Interviewer: What surface does this minibinder cover on its target, a DUF2726 domain-containing protein?

The target is: PFFSPAERELLEMLQRTVGEQYLILPKVSVADVVEVTAIPRRAYWYQATNRIAAARFDFVLCDKNDLTPICVVNLDEPETDQDFIDQLCETVGLPQVNLTPAAARSYTDVREAIESALRP

The starting binder is: DEPFYIRPRSGASILPREKARVFFESNKELFEEDYDEFEELVDEYAEVERQGPGDEAKLKDLRKRIVEILEKILEKYLKNQKQ

Folding the sequences together gives this model.
């Protein structure tokens, strides 16, 4: 199946908590959200591009009018490249919410995590 | 660090063309008409965008329609899984 049971539960919870406000996109490639902009040393550009192309966000919440990414929501699994992804999100100002499967099953935990991440 | 090398993509680049295709193929009997509609809207969006800057009202309308079909698909999927 396209979603694991934990992913399906989180998708349903996201729809319940924020689906009226945001479009929920599952399994988004990081390359669809960001791009490399500078003219780096060629090897460096390829390395950054490859790392971005290899990474996924479990869910991205988007503005329904302009499709702007507002917040990333991941099930909390160690990523081999998580420090890079964290740095990338921080650089572009994209909040990340990482939830354990247990937290993802709690309406209150999900809502509070998203609200906290979006607080100015 | 290298903050100058990364920026957000603009526009509807986040639309999940490839992931949507995989999802629809996995659920083809439920979503065939919705997939056709989604693909047509995204193709039209890409064509208008390719013609260059200018028709923001049409792009906005297409984005709205794409969001509506994606939400319809999500609603159908979640409803079908509540057995």
């Amino acid at each position: 199946p396209f979603f694991s049971p934990a992913e399906r539960e989180l998708l349903e919870m996201l729809q319940r908590t924020v689906g009226e406000q945001y479009l929920i996109l599952p399994k988004v490639s990081v390359a669809d959200v960001v791009e490399v902009t500078a003219i780096p040393r060629r090897a460096y550009w390829y390395q950054a591009t490859n790392r971005i192309a290899a990474a996924r966000f479990d869910f991205v919440l988007c503005d329904k009018n302009d499709l702007t990414p507002i917040c990333v929501v991941n099930l909390d699994e160690p990523e081999t490249d998580q420090d890079f992804i964290d740095q990338l999100c921080e650089t572009v100002g994209l909040p990340q919410v990482n939830l354990t499967p247990a937290a993802a099953r709690s309406y209150t935990d999900v809502r509070e995590a998203i609200e906290s991440a979006l607080r100015p | 660090d290298e903050p100058f090398y990364i920026r957000p993509r603009s526009g509807a680049s986040i639309l999940p063309r490839e992931k949507a295709r995989v999802f629809f193929e996995s659920n083809k009997e439920l979503f065939e008409e919705d997939y056709d509609e989604f693909e047509e809207l995204v193709d039209e969006y890409a064509e208008v965008e390719r013609q260059g800057p200018g028709d923001e009202a049409k792009l906005k309308d297409l984005r709205k329609r794409i969001v509506e079909i994606l939400e319809k698909i999500l609603e159908k999927y979640l409803k079908n899984q509540k057995q």

Designer: It covers an exposed strand edge, neighboring loops and helices, and hydrophobic patches bordered by charges. All structures and outcomes here are computed rather than measured, with each change judged from a predicted interface.

Interviewer: What about changing binder Lys19 to Gln and Gln81 to Asp? Lys19 touches target Lys27 and Arg56, and Gln81 touches target Arg8.

Designer: The pair is expected to help, and this variant becomes the parent. Gln19 hydrogen-bonds to the target's Lys27 backbone, and Asp81 forms a salt bridge with Arg8. Relieving repulsion and adding attraction may both contribute.

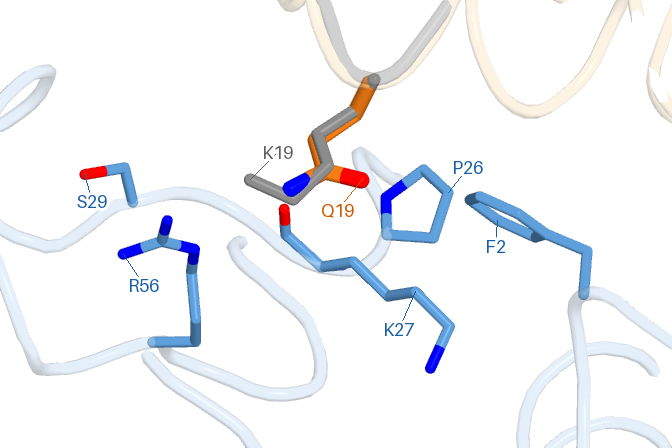
Lys19 to Gln is shown with the old side chain gray, the new one orange, and target residues including Lys27 and Arg56 blue. These views use one predicted model apiece and draw its polar contacts as dashes; the discussion ignores those that don't recur across predictions.

Interviewer: And Ile14 to Met with Leu78 to Asp? Ile14 meets target Leu25, while Leu78 meets target Arg8, Leu11 and Glu12.

Designer: That is expected to hurt badly. No reliable binding pose emerges, so contacts cannot explain it, though placing a carboxylate beside Leu11 and Glu12 could be costly.

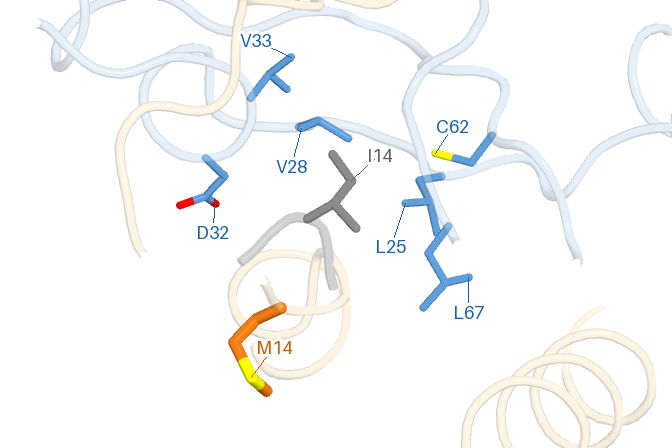
Ile14 to Met is laid onto the parent's pose near target Leu25, Val28 and Cys62.

Interviewer: Suppose Leu78 goes to Val, and Glu2, which touches target Tyr44, to Asp?

Designer: Affinity is expected to fall. Val78 keeps target Leu11 and Glu12 but loses Arg8, and Asp2 only grazes target Pro40. Both shorter side chains may lack reach.

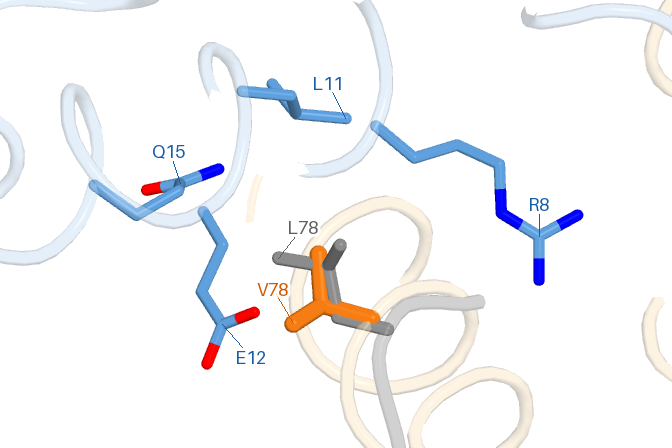
Leu78 to Val appears beside target Arg8, Leu11 and Glu12.

Interviewer: What of Tyr5 to Pro and Leu70 to Phe? Tyr5 bonds through its backbone to target Thr37 and touches Ala38; Leu70 rests against target Leu23.

Designer: Together they are expected to enhance affinity greatly, and both carry forward. Pro5 keeps the Thr37 bonds and meets target Trp45, Phe70 reaches target Leu25, and binder Phe4 gains target Thr91. Proline may steady the loop while the aromatic ring fills hydrophobic space.

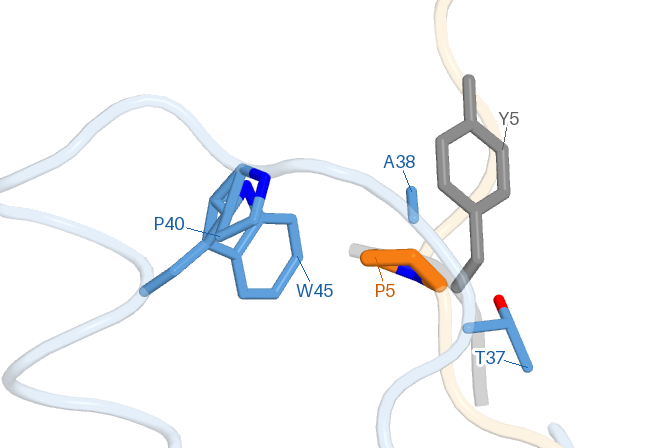
Tyr5 to Pro is drawn with target Thr37, Ala38 and Trp45.

Interviewer: How about Ala12 to Pro and Glu18 to Asn, where neither original residue has a lasting target contact?

Designer: They are expected to hurt severely. Neither replacement engages the target, so direct contacts give no explanation. Binder Phe4 and Gln19 lose some interactions, perhaps through a shifted backbone.

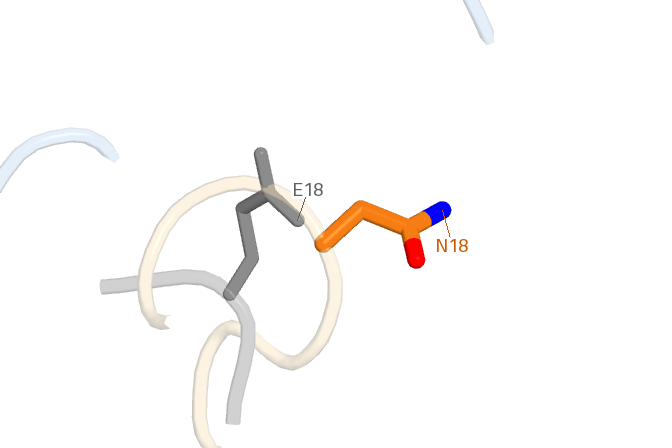
Glu18 to Asn is shown with the parent laid onto the new pose and no target residue nearby.

Interviewer: And Asp1 to Ser with Pro8 to Ile? Asp1 has no steady partner, and Pro8 touches target Val92.

Designer: Little difference is expected, so the parent stays. Ile8 adds target Leu94, but binder Phe4 loses contacts, possibly cancelling the gain.

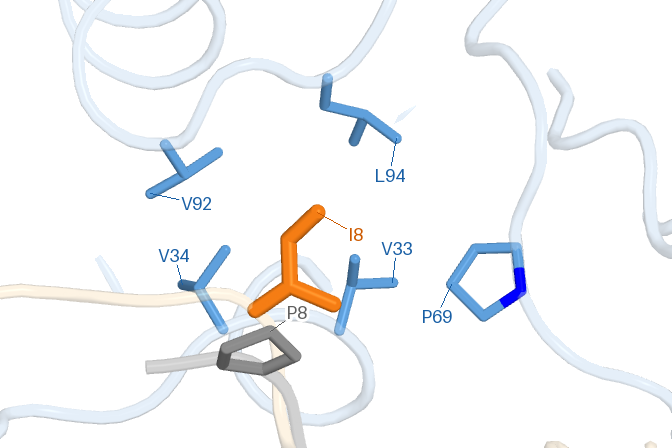
Pro8 to Ile sits near target Val92 and Leu94.

Interviewer: What about Arg9 to Pro and Phe70 to Met? Arg9 hydrogen-bonds to the target backbone at Ala31, Val33 and Val34 and pairs with Glu35; Phe70 covers target Leu25.

Designer: This is expected to reduce affinity sharply. Pro9 loses those hydrogen bonds and the salt bridge, and Met70 shifts to target Leu23. Proline lacks both a backbone NH and a charge, a plausible cause, though Met70 may contribute.

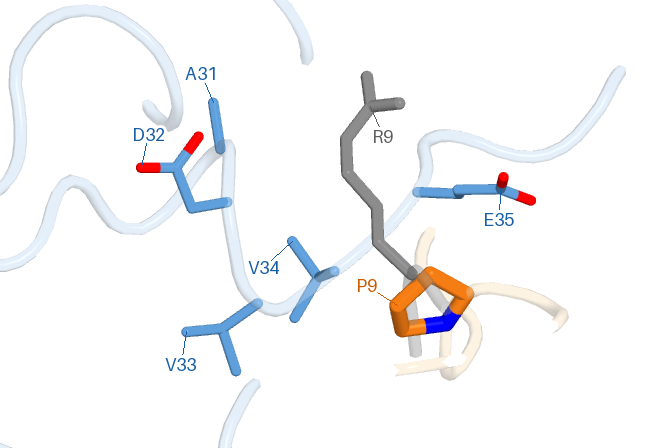
Arg9 to Pro faces target Ala31 through Glu35.

Interviewer: Take Pro5 to Val, beside target Trp45, with Phe23 to Leu, against target Phe2 and Phe3.

Designer: The combination is expected to hurt. Val5 trades Trp45 for target Ala38, and Leu23 retains only Phe2. Reduced contact with aromatic rings may be the cost.

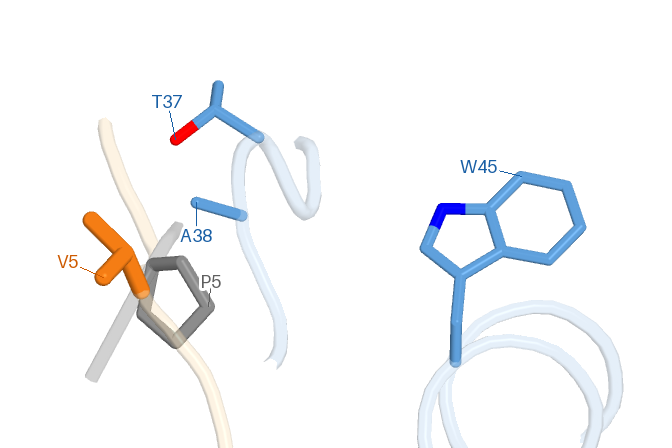
Pro5 to Val appears with target Thr37, Ala38 and Trp45.

Interviewer: And Leu15 to Ile, where the leucine grazes target Leu67, with Phe70 to Leu, over target Leu25?

Designer: Reduced affinity is expected. Ile15 remains peripheral, while Leu70 contacts target Leu23 instead of Leu25, and binder Arg9 loosens. The ring at position 70 seems better able to reach Leu25.

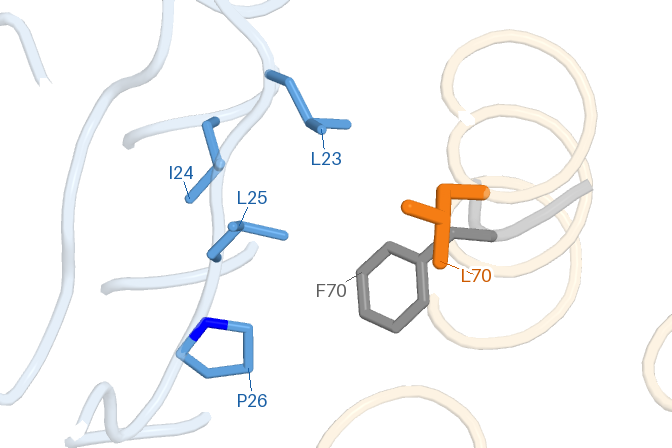
Phe70 to Leu is shown against target Leu23 through Pro26.

Interviewer: What happens with Ile6 to Gln and Leu74 to Tyr? Ile6 nestles among target Val34, Ile52 and Leu88, and Leu74 meets target Phe3 and Leu11.

Designer: They are expected to hurt greatly. Tyr74 gains a hydrogen bond to the target's Ile24 backbone but leaves Phe3, and Gln6 makes no lasting contact. A polar amide probably suits that hydrophobic pocket poorly.

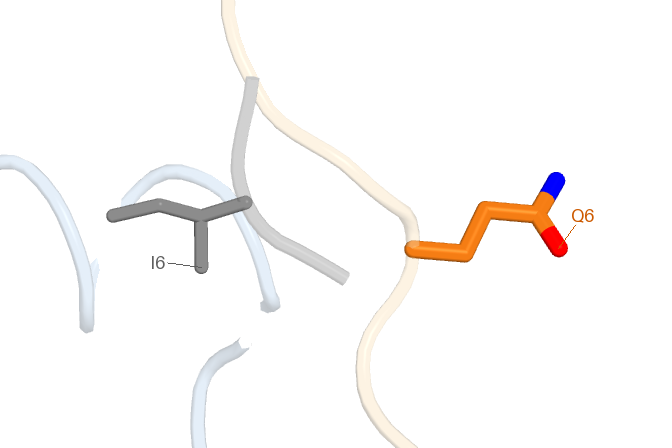
Ile6 to Gln is shown with the parent laid onto the new pose and no target residue close enough to draw.

Interviewer: How do Asp81 to Tyr and Lys82 to Gln fare? Both originals meet target Arg8, Asp81 through a salt bridge.

Designer: Expected affinity is about unchanged, and neither is kept. Tyr81 only brushes Arg8, while Gln82 maintains contact. The salt bridge appears dispensable, perhaps because water competes for it.

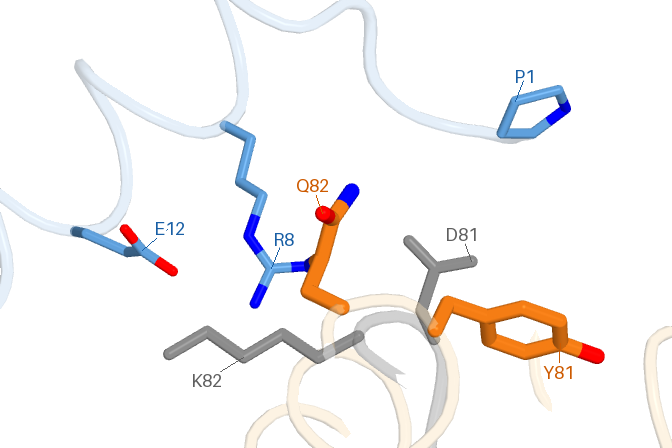
Asp81 to Tyr and Lys82 to Gln appear with target Pro1, Arg8 and Glu12.

Interviewer: And Ile14 to Val, at target Leu25, with Phe23 to Leu, at target Phe2 and Phe3?

Designer: That variant is expected to hurt. Val14 keeps Leu25 and adds target Pro69 and a backbone bond to Leu67, but Leu23 again loses Phe3. The repeated loss suggests that the Phe23 ring matters.

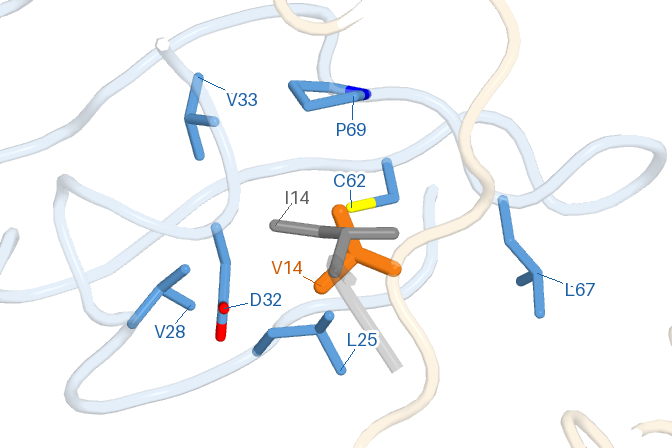
Ile14 to Val lies near target Leu25, Leu67 and Pro69.

Interviewer: Consider Pro5 to Tyr, by target Trp45, and Ile6 to Leu, among target Val34, Ile52 and Leu88.

Designer: They are expected neither to help nor to hurt, so the parent stands. Tyr5 preserves the backbone bonds to target Thr37, and Leu6 meets target Val36, Leu88 and Thr91. Proline seems optional, and the pocket appears to accept another aliphatic residue.

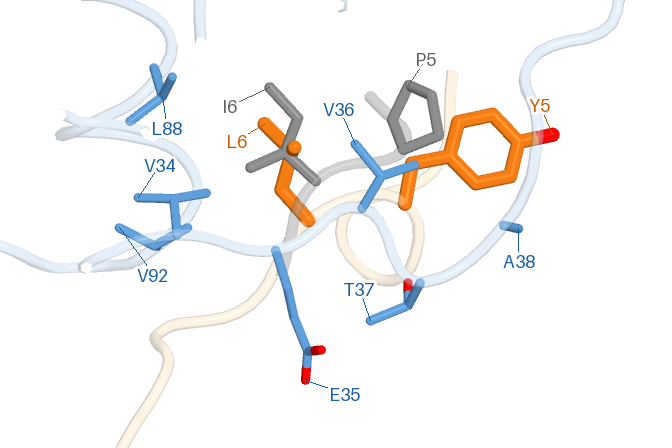
Ile6 to Leu and Pro5 to Tyr are drawn with target Val34 through Ala38 and Leu88.

Interviewer: What about Glu2 to Ser and Phe4 to Arg? Glu2 skims target Arg41; Phe4 touches target Trp45, Phe84, Gln87, Leu88 and Thr91.

Designer: No real shift in affinity is expected, and neither carries forward. Ser2 has no steady partner, while Arg4 hydrogen-bonds with target Thr37 and Thr91, which may offset the lost hydrophobic contacts.

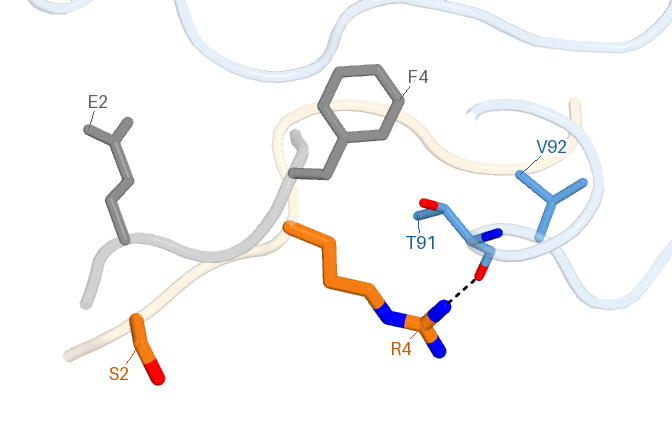
Phe4 to Arg and Glu2 to Ser appear with target Thr91 and Val92, the parent laid onto the new pose.

Interviewer: And Phe23 to Trp with Tyr77 to Phe? Both originals touch target Phe2 and Phe3, and Tyr77 hydrogen-bonds to the Phe2 backbone.

Designer: These are expected to reduce affinity. Phe77 loses the hydrogen bond, and Trp23 exchanges Phe3 for target Pro26. Either the missing hydroxyl or the bulkier ring could be responsible.

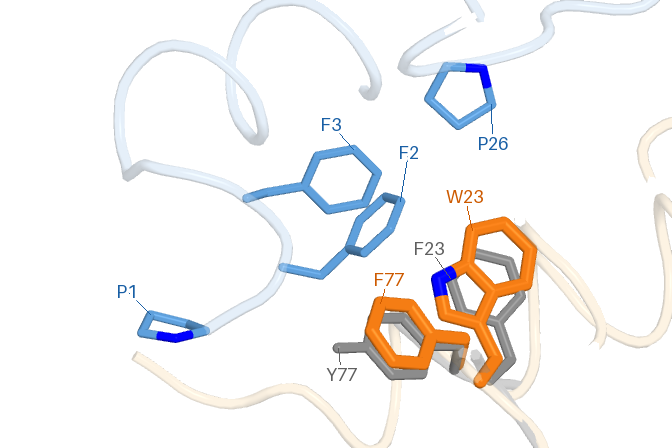
Tyr77 to Phe and Phe23 to Trp are shown with target Phe2, Phe3 and Pro26.

Interviewer: Suppose Phe4 goes to Tyr in its patch around target Trp45 and Phe84, and Ser13, bonded to the target's Asp32 backbone, to Met?

Designer: A large loss of affinity is expected. Met13 gains hydrophobic contacts including target Leu25, but binder Ile14 and Pro16 lose that residue, and Tyr4 keeps only Phe84. Methionine may displace its neighbors, or the added hydroxyl may fit poorly.

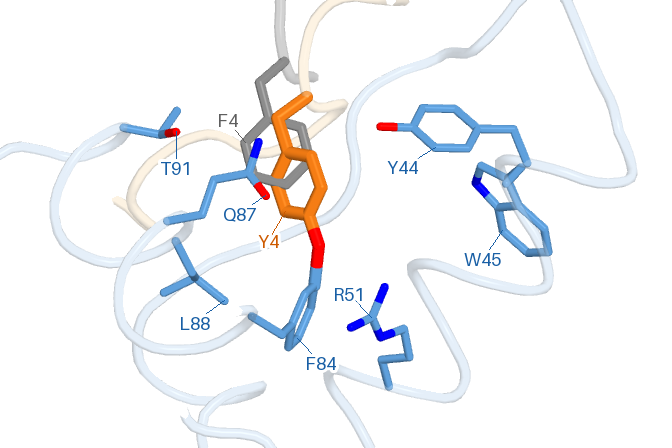
Phe4 to Tyr appears with target Trp45, Phe84, Leu88 and Thr91.

Interviewer: What of Gln19 to Glu and Glu75 to Lys? Gln19 bonds to the target backbone at Pro26 and Lys27; Glu75 has no regular partner.

Designer: The pair is expected to hurt considerably. Lys75 makes no steady contact, while Glu19 loses those bonds and sits near target Asp32. Like-charge repulsion and the loss of a hydrogen-bond donor are likely reasons.

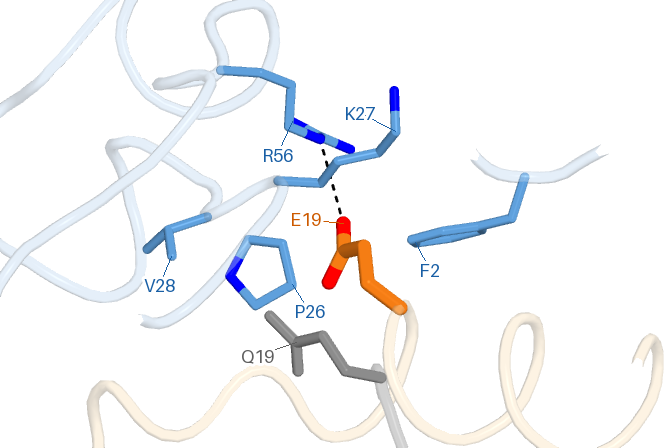
Gln19 to Glu is drawn beside target Pro26, Lys27 and Arg56.

Interviewer: Which design comes out best?

Designer: The one carrying Tyr5 to Pro, Lys19 to Gln, Leu70 to Phe and Gln81 to Asp, which together are expected to enhance affinity greatly over the start.

Its sequence is: DEPFPIRPRSGASILPREQARVFFESNKELFEEDYDEFEELVDEYAEVERQGPGDEAKLKDLRKRIVEIFEKILEKYLKNDKQ

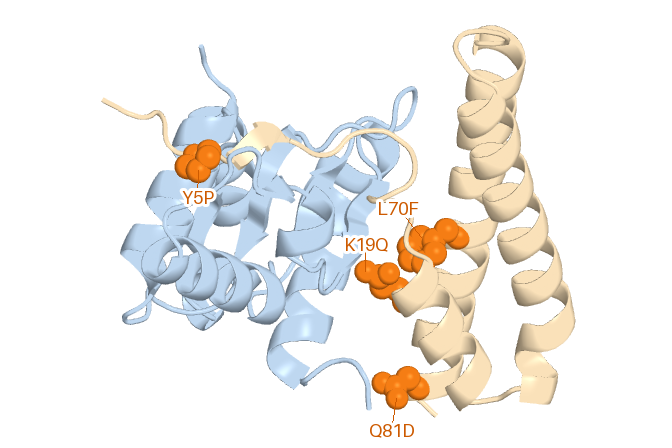
The final complex shows the target in pale blue, the binder in pale orange, and side chains differing from the start as orange spheres.

Interviewer: So what does this target want from a binder?

Designer: The predictions favor backbone pairing along target Val33 to Thr37, with an aliphatic side chain at binder position 6 and binder Arg7 and Arg9 engaging target Glu35. They favor a neutral hydrogen-bond donor at binder position 19, where target charges of both signs lie close. Binder Phe23, Leu74 and Tyr77 cover the target's Phe2 and Phe3 patch, while binder Phe70 and Leu78 meet target Leu25 and Leu11, respectively.

They disfavor proline at binder position 9, charge at 19, polar residues at 6, and smaller side chains at 23, 70 and 78. The loop at 12 to 14 warrants caution, whereas 81 and 82 look tolerant. Because every change comes paired with another, these preferences remain inferences.